The nanobody covers a largely helical surface of phosphoenolpyruvate--glycerone phosphotransferase from Eubacteriaceae, where methionines and a leucine lie beside acidic side chains and a helix runs out into a loop.

Target sequence: MLGMVIVSHSEKIAEGVRELALQMAKDVNIVPAGGLCDGGIGTDLEKIMNGISEADSGEGVIVLMDLGSAVMTTEMAIDMVENDVTMIDGPVVEGGIAASVTIMSGGSIEDIKNAVDECKTINKF

Starting nanobody: QVQLQESGGGLVQPGSSLRLSCAASGFTSDFSLSHWVRQAPGKGPEWVSIILEKSGKTNYATSVKGRFSISRDNPSKTLYLQMNSLRPEDSAVYYCARVKRVTDPGGDTTVYKYRGQGTQVTVSS

Modelled complex:
């Protein structure tokens, strides 16, 4: 089963997305990697790398991010680890739910990309 | 033909300092980032420190921040890790790891990851 890491500038955002996604995808290993080590706002390279290690069952990890300013730190983490990691571009809340449900259903990386892409155009009303 | 070779490890007492070196041979282009990883017996790899080659920006694992310092010498392609105030829990095999990131004209990125064979650091009274 693929694992999932939620990268955010906020610890609370990452944990909240995890909690919400687990309501619909309870068996998926979802690791929050949000905020600085001291609880401050920002992205943390060590948290992301540790999150990847924790999320990976041996079948790889996908990563979603809250904002584009998290991309550089996430790319650095990916470059430093040996795990198979794929960044997924899309909204972190809607995409986190769609991705986790797709993982639980046995979907591929491509299925996850497609599901998250659909989130980019969903209107709430 | 490309090789990374670590040196400078040894047996030292708590509170001592060591400087690790990582020589690179056979490389024809610049690295994008470089880092040190350590592995104690029976444990998984633990990231220690990173330097971004272009900017020179550095970062450290929380367990070593303030005690360790990463640097490099671009002309010689040598990476360093200065380790101060060593503790028994720093005992591990230390690996130099360097990354080359290549993006082709079509936007596809290939990442080349290199790791040396390691140098033993043992901190014991």
């Amino acid at each position: 089963m693929l694992g999932m890491v939620i990268v955010s500038h906020s610890e609370k955002i990452a944990e909240g997305v995890r909690e919400l996604a687990l309501q619909m995808a309870k068996d998926v290993n979802i690791v929050p990697a949000g905020g600085l080590c001291d609880g401050g706002i920002g992205t943390d390279l060590e948290k992301i790398m540790n999150g990847i290690s924790e999320a990976d069952s041996g079948e790889g990890v996908i990563v979603l991010m809250d904002l584009g300013s998290a991309v550089m730190t996430t790319e650095m983490a990916i470059d430093m680890v040996e795990n198979d990691v794929t960044m997924i571009d899309g909204p972190v809340v809607e995409g986190g739910i769609a991705a986790s449900v797709t993982i639980m259903s046995g979907g591929s990386i491509e299925d996850i990309k497609n599901a998250v892409d659909e989130c980019k155009t969903i209107n709430k009303f | 033909q490309v090789q990374l070779q670590e040196s400078g490890g040894g047996l030292v007492q708590p509170g001592s300092s060591l400087r690790l070196s990582c020589a690179a041979s056979g490389f024809t282009s610049d690295f994008s980032l470089s880092h040190w990883v350590r592995q104690a017996p029976g444990k998984g790899p633990e990231w220690v420190s990173i330097i971004l080659e272009k900017s020179g920006k550095t970062n450290y694992a929380t367990s070593v921040k303030g005690r360790f310092s990463i640097s490099r010498d671009n002309p010689s392609k040598t990476l360093y890790l200065q380790m101060n105030s060593l503790r028994p829990e720093d005992s591990a095999v230390y690996y130099c790891a360097r990354v080359k990131r290549v993006t082709d004209p079509g936007g596809d990125t290939t990442v080349y990851k290199y790791r040396g064979q390691g140098t033993q650091v043992t901190v014991s009274s």

All structures here are computer models, and every effect on binding is predicted from them, not measured. Numbering runs sequentially along each chain, without an antibody scheme. Residues belong to the nanobody unless marked as the target's. Each variant is compared with the parent, the best design up to that point.

Would H35→V be a gain or a loss for binding?

Result: A large predicted loss. In CDR1, H35 rests against target M80; with valine, no reliable complex emerges. The shorter side chain may fail to reach the methionine.

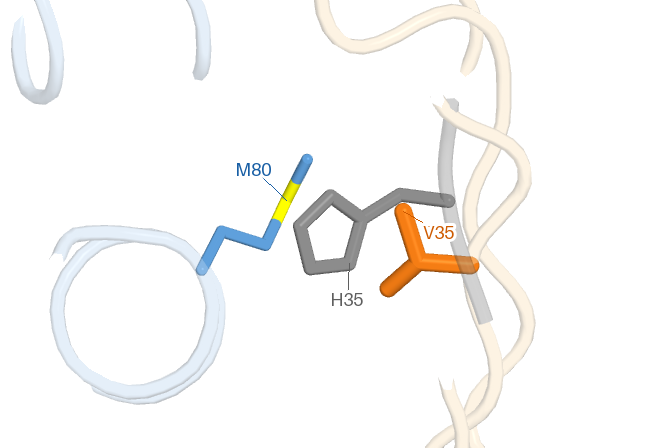
H35→V beside target M80, with the old side chain gray, the new one orange and the target blue. Throughout, dashed lines are the polar contacts of just the one model drawn; the text goes by what most predictions agree on, which may be fewer bonds.

Is the D108→W/K113→A variant a stronger binder?

Result: No, it is predicted to be much weaker. In CDR3, D108 has no steady partner, but K113 hydrogen-bonds to the backbone of target I78 and V81 and lies against target D79. The variant has no convincing placement, plausibly because alanine cannot make those bonds, although tryptophan may contribute.

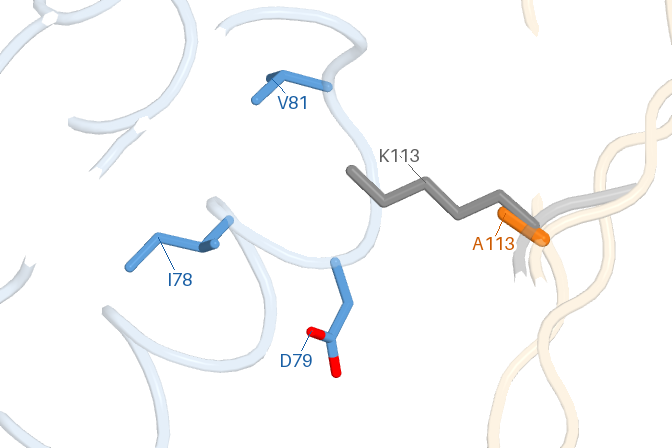
K113→A laid onto the parent's pose, with target I78, D79 and V81.

How is binding affected by L33→S/D108→Y?

Result: Very positively, in the model. L33 in CDR1 only presses against target D79, whereas serine hydrogen-bonds to it; a hydroxyl probably suits that carboxylate better than a hydrocarbon does. Position 108 still lacks a steady partner, though neither swap is tested alone. Elsewhere, W47 gains a hydrogen bond to target E46 as T62 loses one, L52 reaches target M72, and N59 replaces I50 against target L45. This variant becomes the parent.

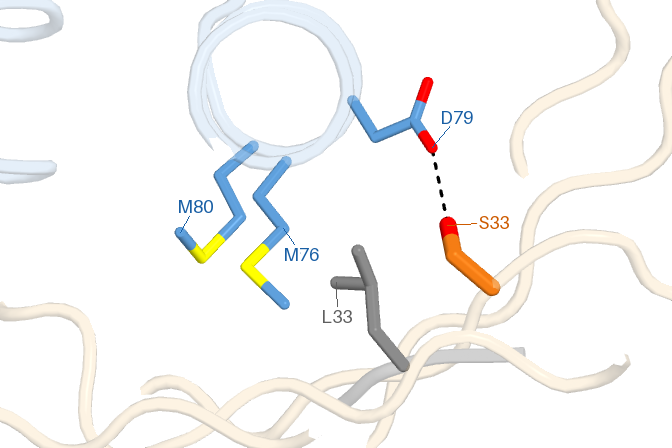
L33→S with target M76, D79 and M80.

Is L52→V/R101→V favourable or unfavourable for binding?

Result: Strongly unfavourable, by prediction. L52 in CDR2 covers target M72 and M76, while R101 in CDR3 forms a salt bridge with target D79. The valines offer less reach and no charge, and either deficit could explain why the complex becomes uncertain.

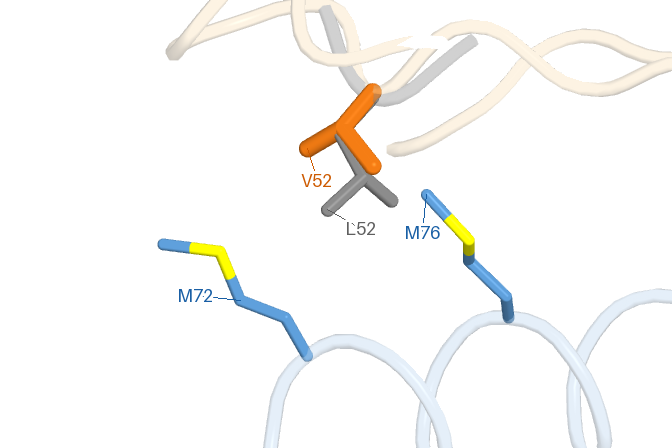
L52→V laid onto the parent's pose, with target M72 and M76.

Would S33→A/V99→P be a gain or a loss?

Result: A large computed loss. Both parent residues meet target D79, S33 by a hydrogen bond and V99, in CDR3, by packing. Alanine lacks the hydroxyl and proline may bend the loop differently; together they yield no dependable fit.

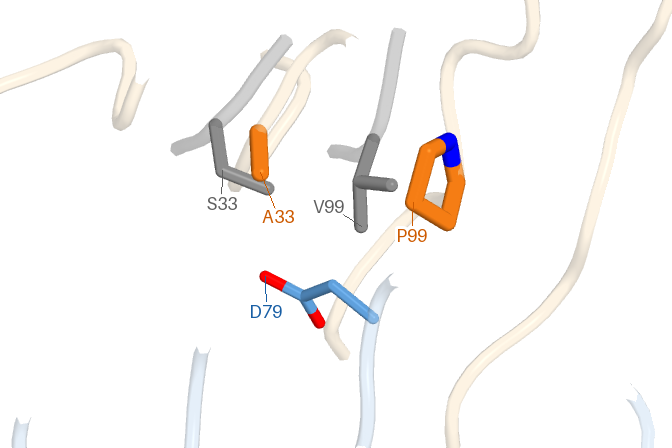
S33→A and V99→P with target D79.

Is the I50→L/N59→Y variant a stronger binder?

Result: No, far weaker binding is expected. In CDR2, I50 contacts target M76 and M80, and N59 contacts target L45 and M76. The variant cannot be placed with confidence, perhaps because altered branching or a bulky ring crowds this nonpolar patch.

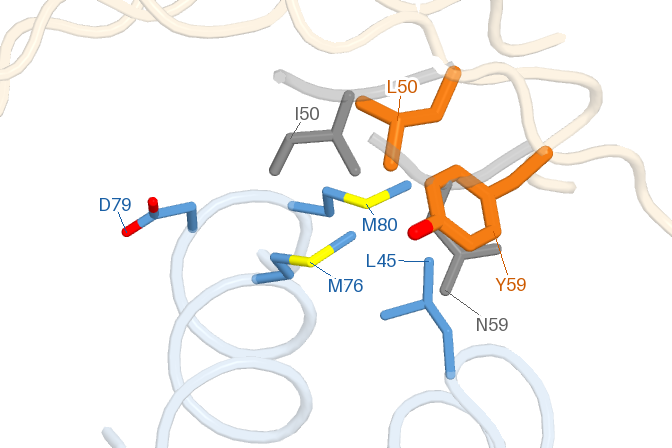
I50→L and N59→Y with target L45, M76, D79 and M80.

How is binding affected by K54→D?

Result: Positively, the model predicts. Neither side chain at this CDR2 position holds a steady contact, and W47 loses its hydrogen bond and packing with target E46, so the contacts do not explain the gain. D54 is carried forward.

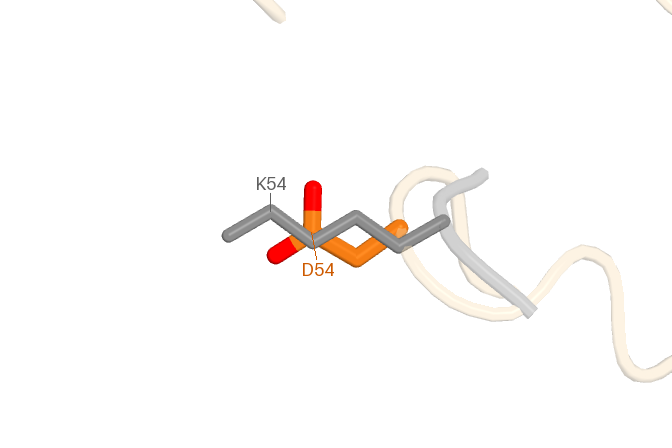
K54→D, with no target residue close enough to draw.

Is K57→L/K113→Y favourable or unfavourable?

Result: Highly unfavourable, as modelled. K57 in CDR2 lies along target M72, and K113 bonds to the backbone of target I78 and V81. No trustworthy complex remains. Tyrosine may be a poor substitute for an amine beside backbone oxygens, but the leucine could also matter.

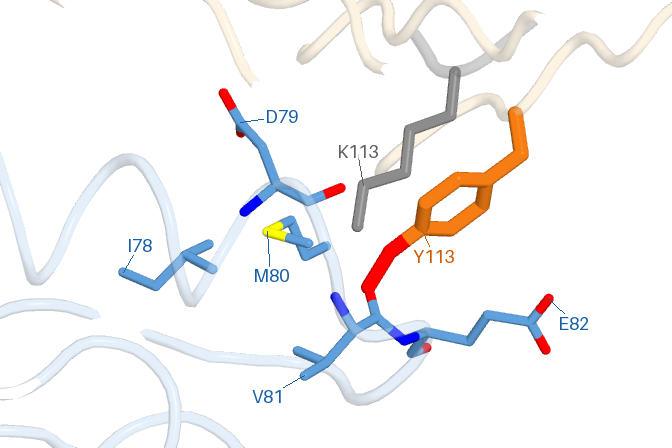
K113→Y with target I78, D79, M80, V81 and E82.

Would I50→E/L52→W be a gain or a loss?

Result: A heavy predicted loss. I50 and L52 together cover target M72, M76 and M80, and the variant finds no clear seat. Burying a charge among methionines is probably costly, and tryptophan may be too large.

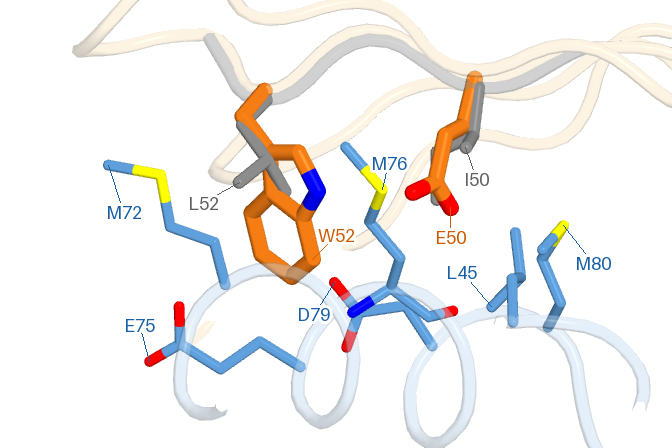
I50→E and L52→W laid onto the parent's pose, with target L45, M72, E75, M76, D79 and M80.

Is the S55→T/K113→A variant a stronger binder?

Result: No, it is computed to be much weaker. S55 in CDR2 only grazes target M72, whereas K113 bonds to the target backbone. Losing the lysine is the likelier reason the complex is unresolved, though the paired swaps leave this unproven.

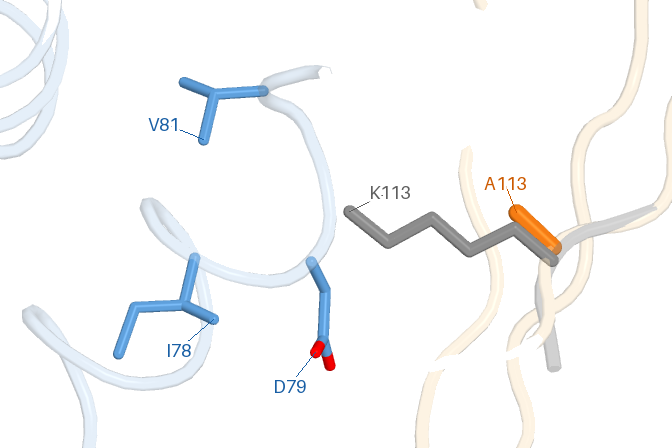
K113→A laid onto the parent's pose, with target I78, D79 and V81.

How is binding affected by S33→A/V99→P now that the parent carries D54?

Result: Very negatively, again by prediction. The same hydrogen bond and packing at target D79 are at stake, and no reliable fit appears. D54 does not rescue the pair.

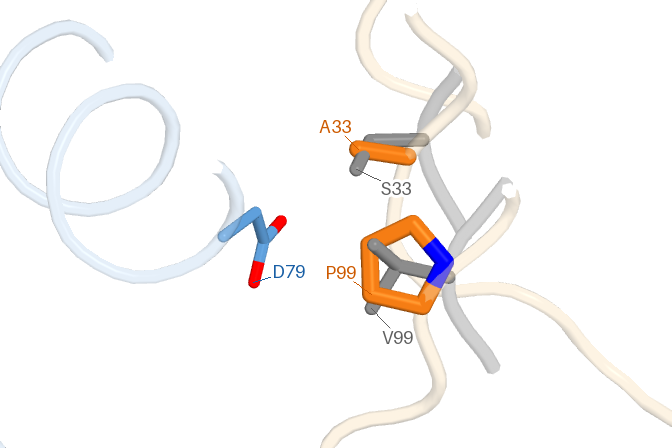
S33→A and V99→P beside target D79.

Is T58→I/V111→K favourable or unfavourable?

Result: Favourable, in the model. Position 58 in CDR2 just brushes target M76 either way. V111 in CDR3 has no steady partner, but K111 hydrogen-bonds to the backbone of target I78, V81 and N83 and leans on that isoleucine. A positive charge at a helix's end plausibly helps, though this swap is not isolated.

K113 gives up its earlier contacts and now bonds to the backbone of target M80 and pairs with target E82. S33 and R101 add packing against target D79, and W47 regains its hydrogen bond to target E46. Both swaps join the parent.

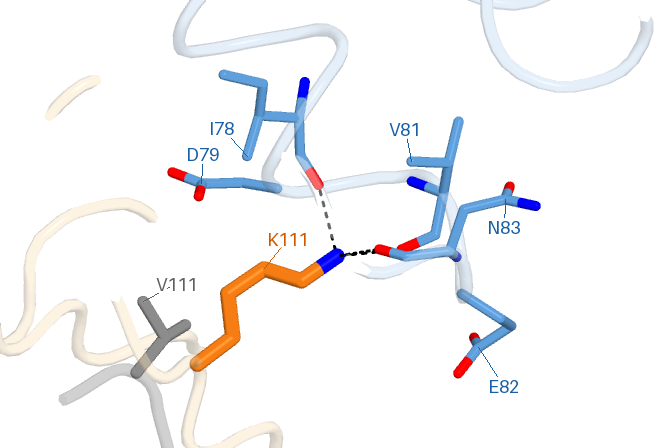
V111→K with target I78, D79, V81, E82 and N83.

Would S33→F/Y108→N be a gain or a loss?

Result: A large expected loss. S33 hydrogen-bonds to target D79, and in this parent Y108 rests on target I109. The variant has no credible placement. Phenylalanine cannot donate that bond and may crowd the site, while asparagine offers less nonpolar surface.

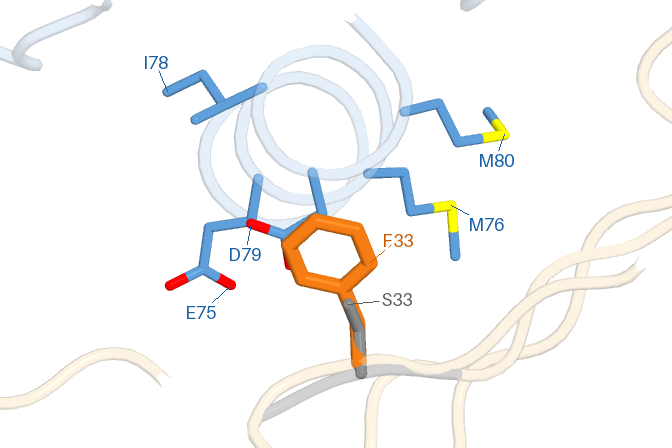
S33→F laid onto the parent's pose, with target E75, M76, I78, D79 and M80.

Is the G106→Y/Y108→L variant a stronger binder?

Result: No, it is predicted to bind about as well. In CDR3, position 106 trades a glancing touch on target E110 for one on target K113, and position 108 loses contact with target I109. That contact appears dispensable, and the parent stays.

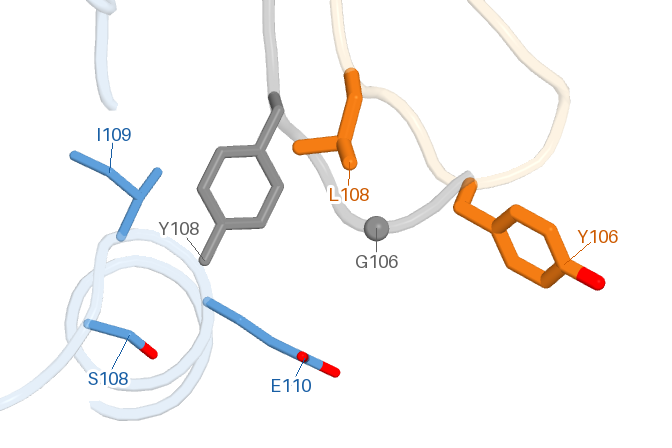
G106→Y and Y108→L with target S108, I109 and E110.

How is binding affected by L52→E/Y108→A?

Result: Negatively, as computed. E52 still lies on target M72 and M76, but a carboxylate probably suits them less than leucine does. A108 loses target I109, and packing thins elsewhere: S33 and R101 on target D79, N59 on target M76. An added bond from K113 to the backbone of target V81 does not compensate.

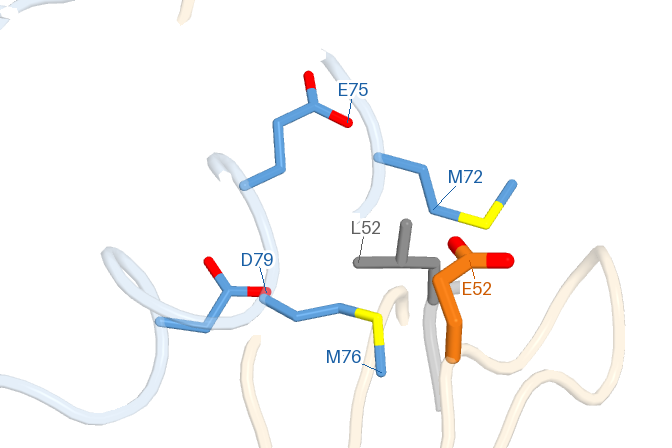
L52→E with target M72, E75, M76 and D79.

Is I50→V/K113→N favourable or unfavourable?

Result: Unfavourable, by prediction. V50 keeps contact with target M76 and M80. N113 merely skims target D79, forfeiting the backbone bond to target M80 and the salt bridge with target E82. K111 may explain why the drop is milder than in earlier variants lacking K113.

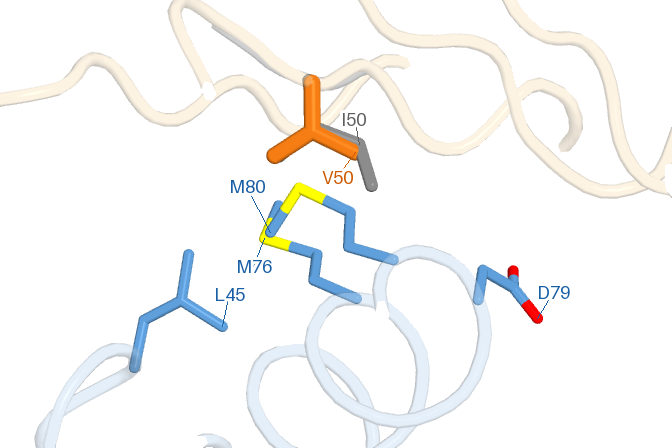
I50→V with target L45, M76, D79 and M80.

Would S33→F/L52→F be a gain or a loss?

Result: A steep modelled loss. Rings replace the hydroxyl serving target D79 and the leucine covering target M72 and M76. Either may be too bulky, and no well-defined complex results.

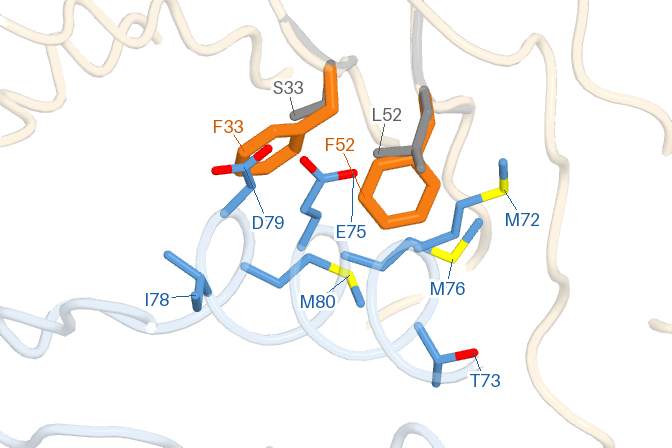
S33→F and L52→F laid onto the parent's pose, with target M72, T73, E75, M76, I78, D79 and M80.

Is the S33→R variant a stronger binder?

Result: No, it is predicted to be far weaker. Serine sits against target D79 and hydrogen-bonds to it. Arginine offers a complementary charge yet gives no reliable fit, suggesting that size matters more here.

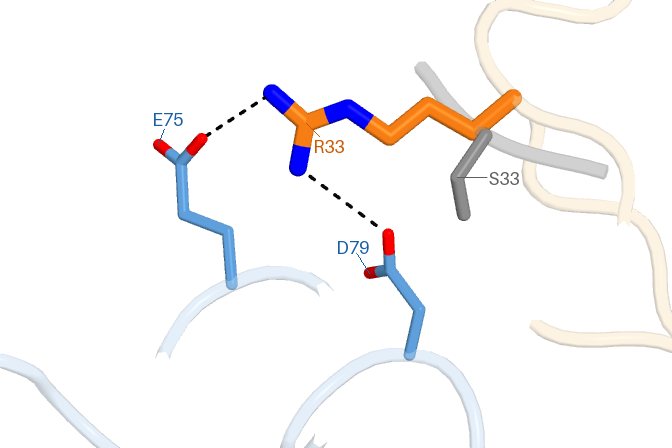
S33→R with target E75 and D79.

The best design overall carries L33→S/K54→D/T58→I/D108→Y/V111→K and is predicted to bind far better than the start.

Its sequence: QVQLQESGGGLVQPGSSLRLSCAASGFTSDFSSSHWVRQAPGKGPEWVSIILEDSGKINYATSVKGRFSISRDNPSKTLYLQMNSLRPEDSAVYYCARVKRVTDPGGYTTKYKYRGQGTQVTVSS

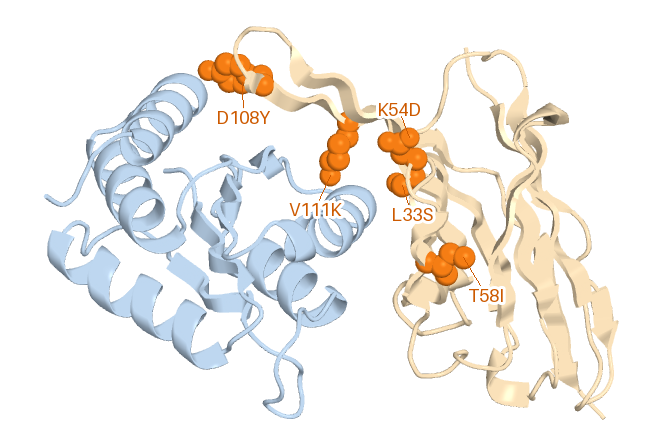
The whole final complex, with the target pale blue, the binder pale orange and side chains that differ from the start as orange spheres.

For this target, the predictions favour a small hydrogen-bonding side chain at position 33 facing target D79, supported by V99 and by R101, which forms salt bridges with target E75 and D79. Over target M72, M76 and M80 they favour the medium-sized aliphatic I50 and L52 alongside H35, with framework W47 and CDR2's K57 and N59 extending the cover. Where the target helix ends, they favour lysines at 111 and 113 to meet its backbone and target E82.

Positions 106 and 108 look more tolerant. The predictions argue most directly against arginine at 33 and valine at 35. From paired swaps, they also discourage aromatic rings at 33 or 52, acids at 50 or 52, and giving up R101 or K113.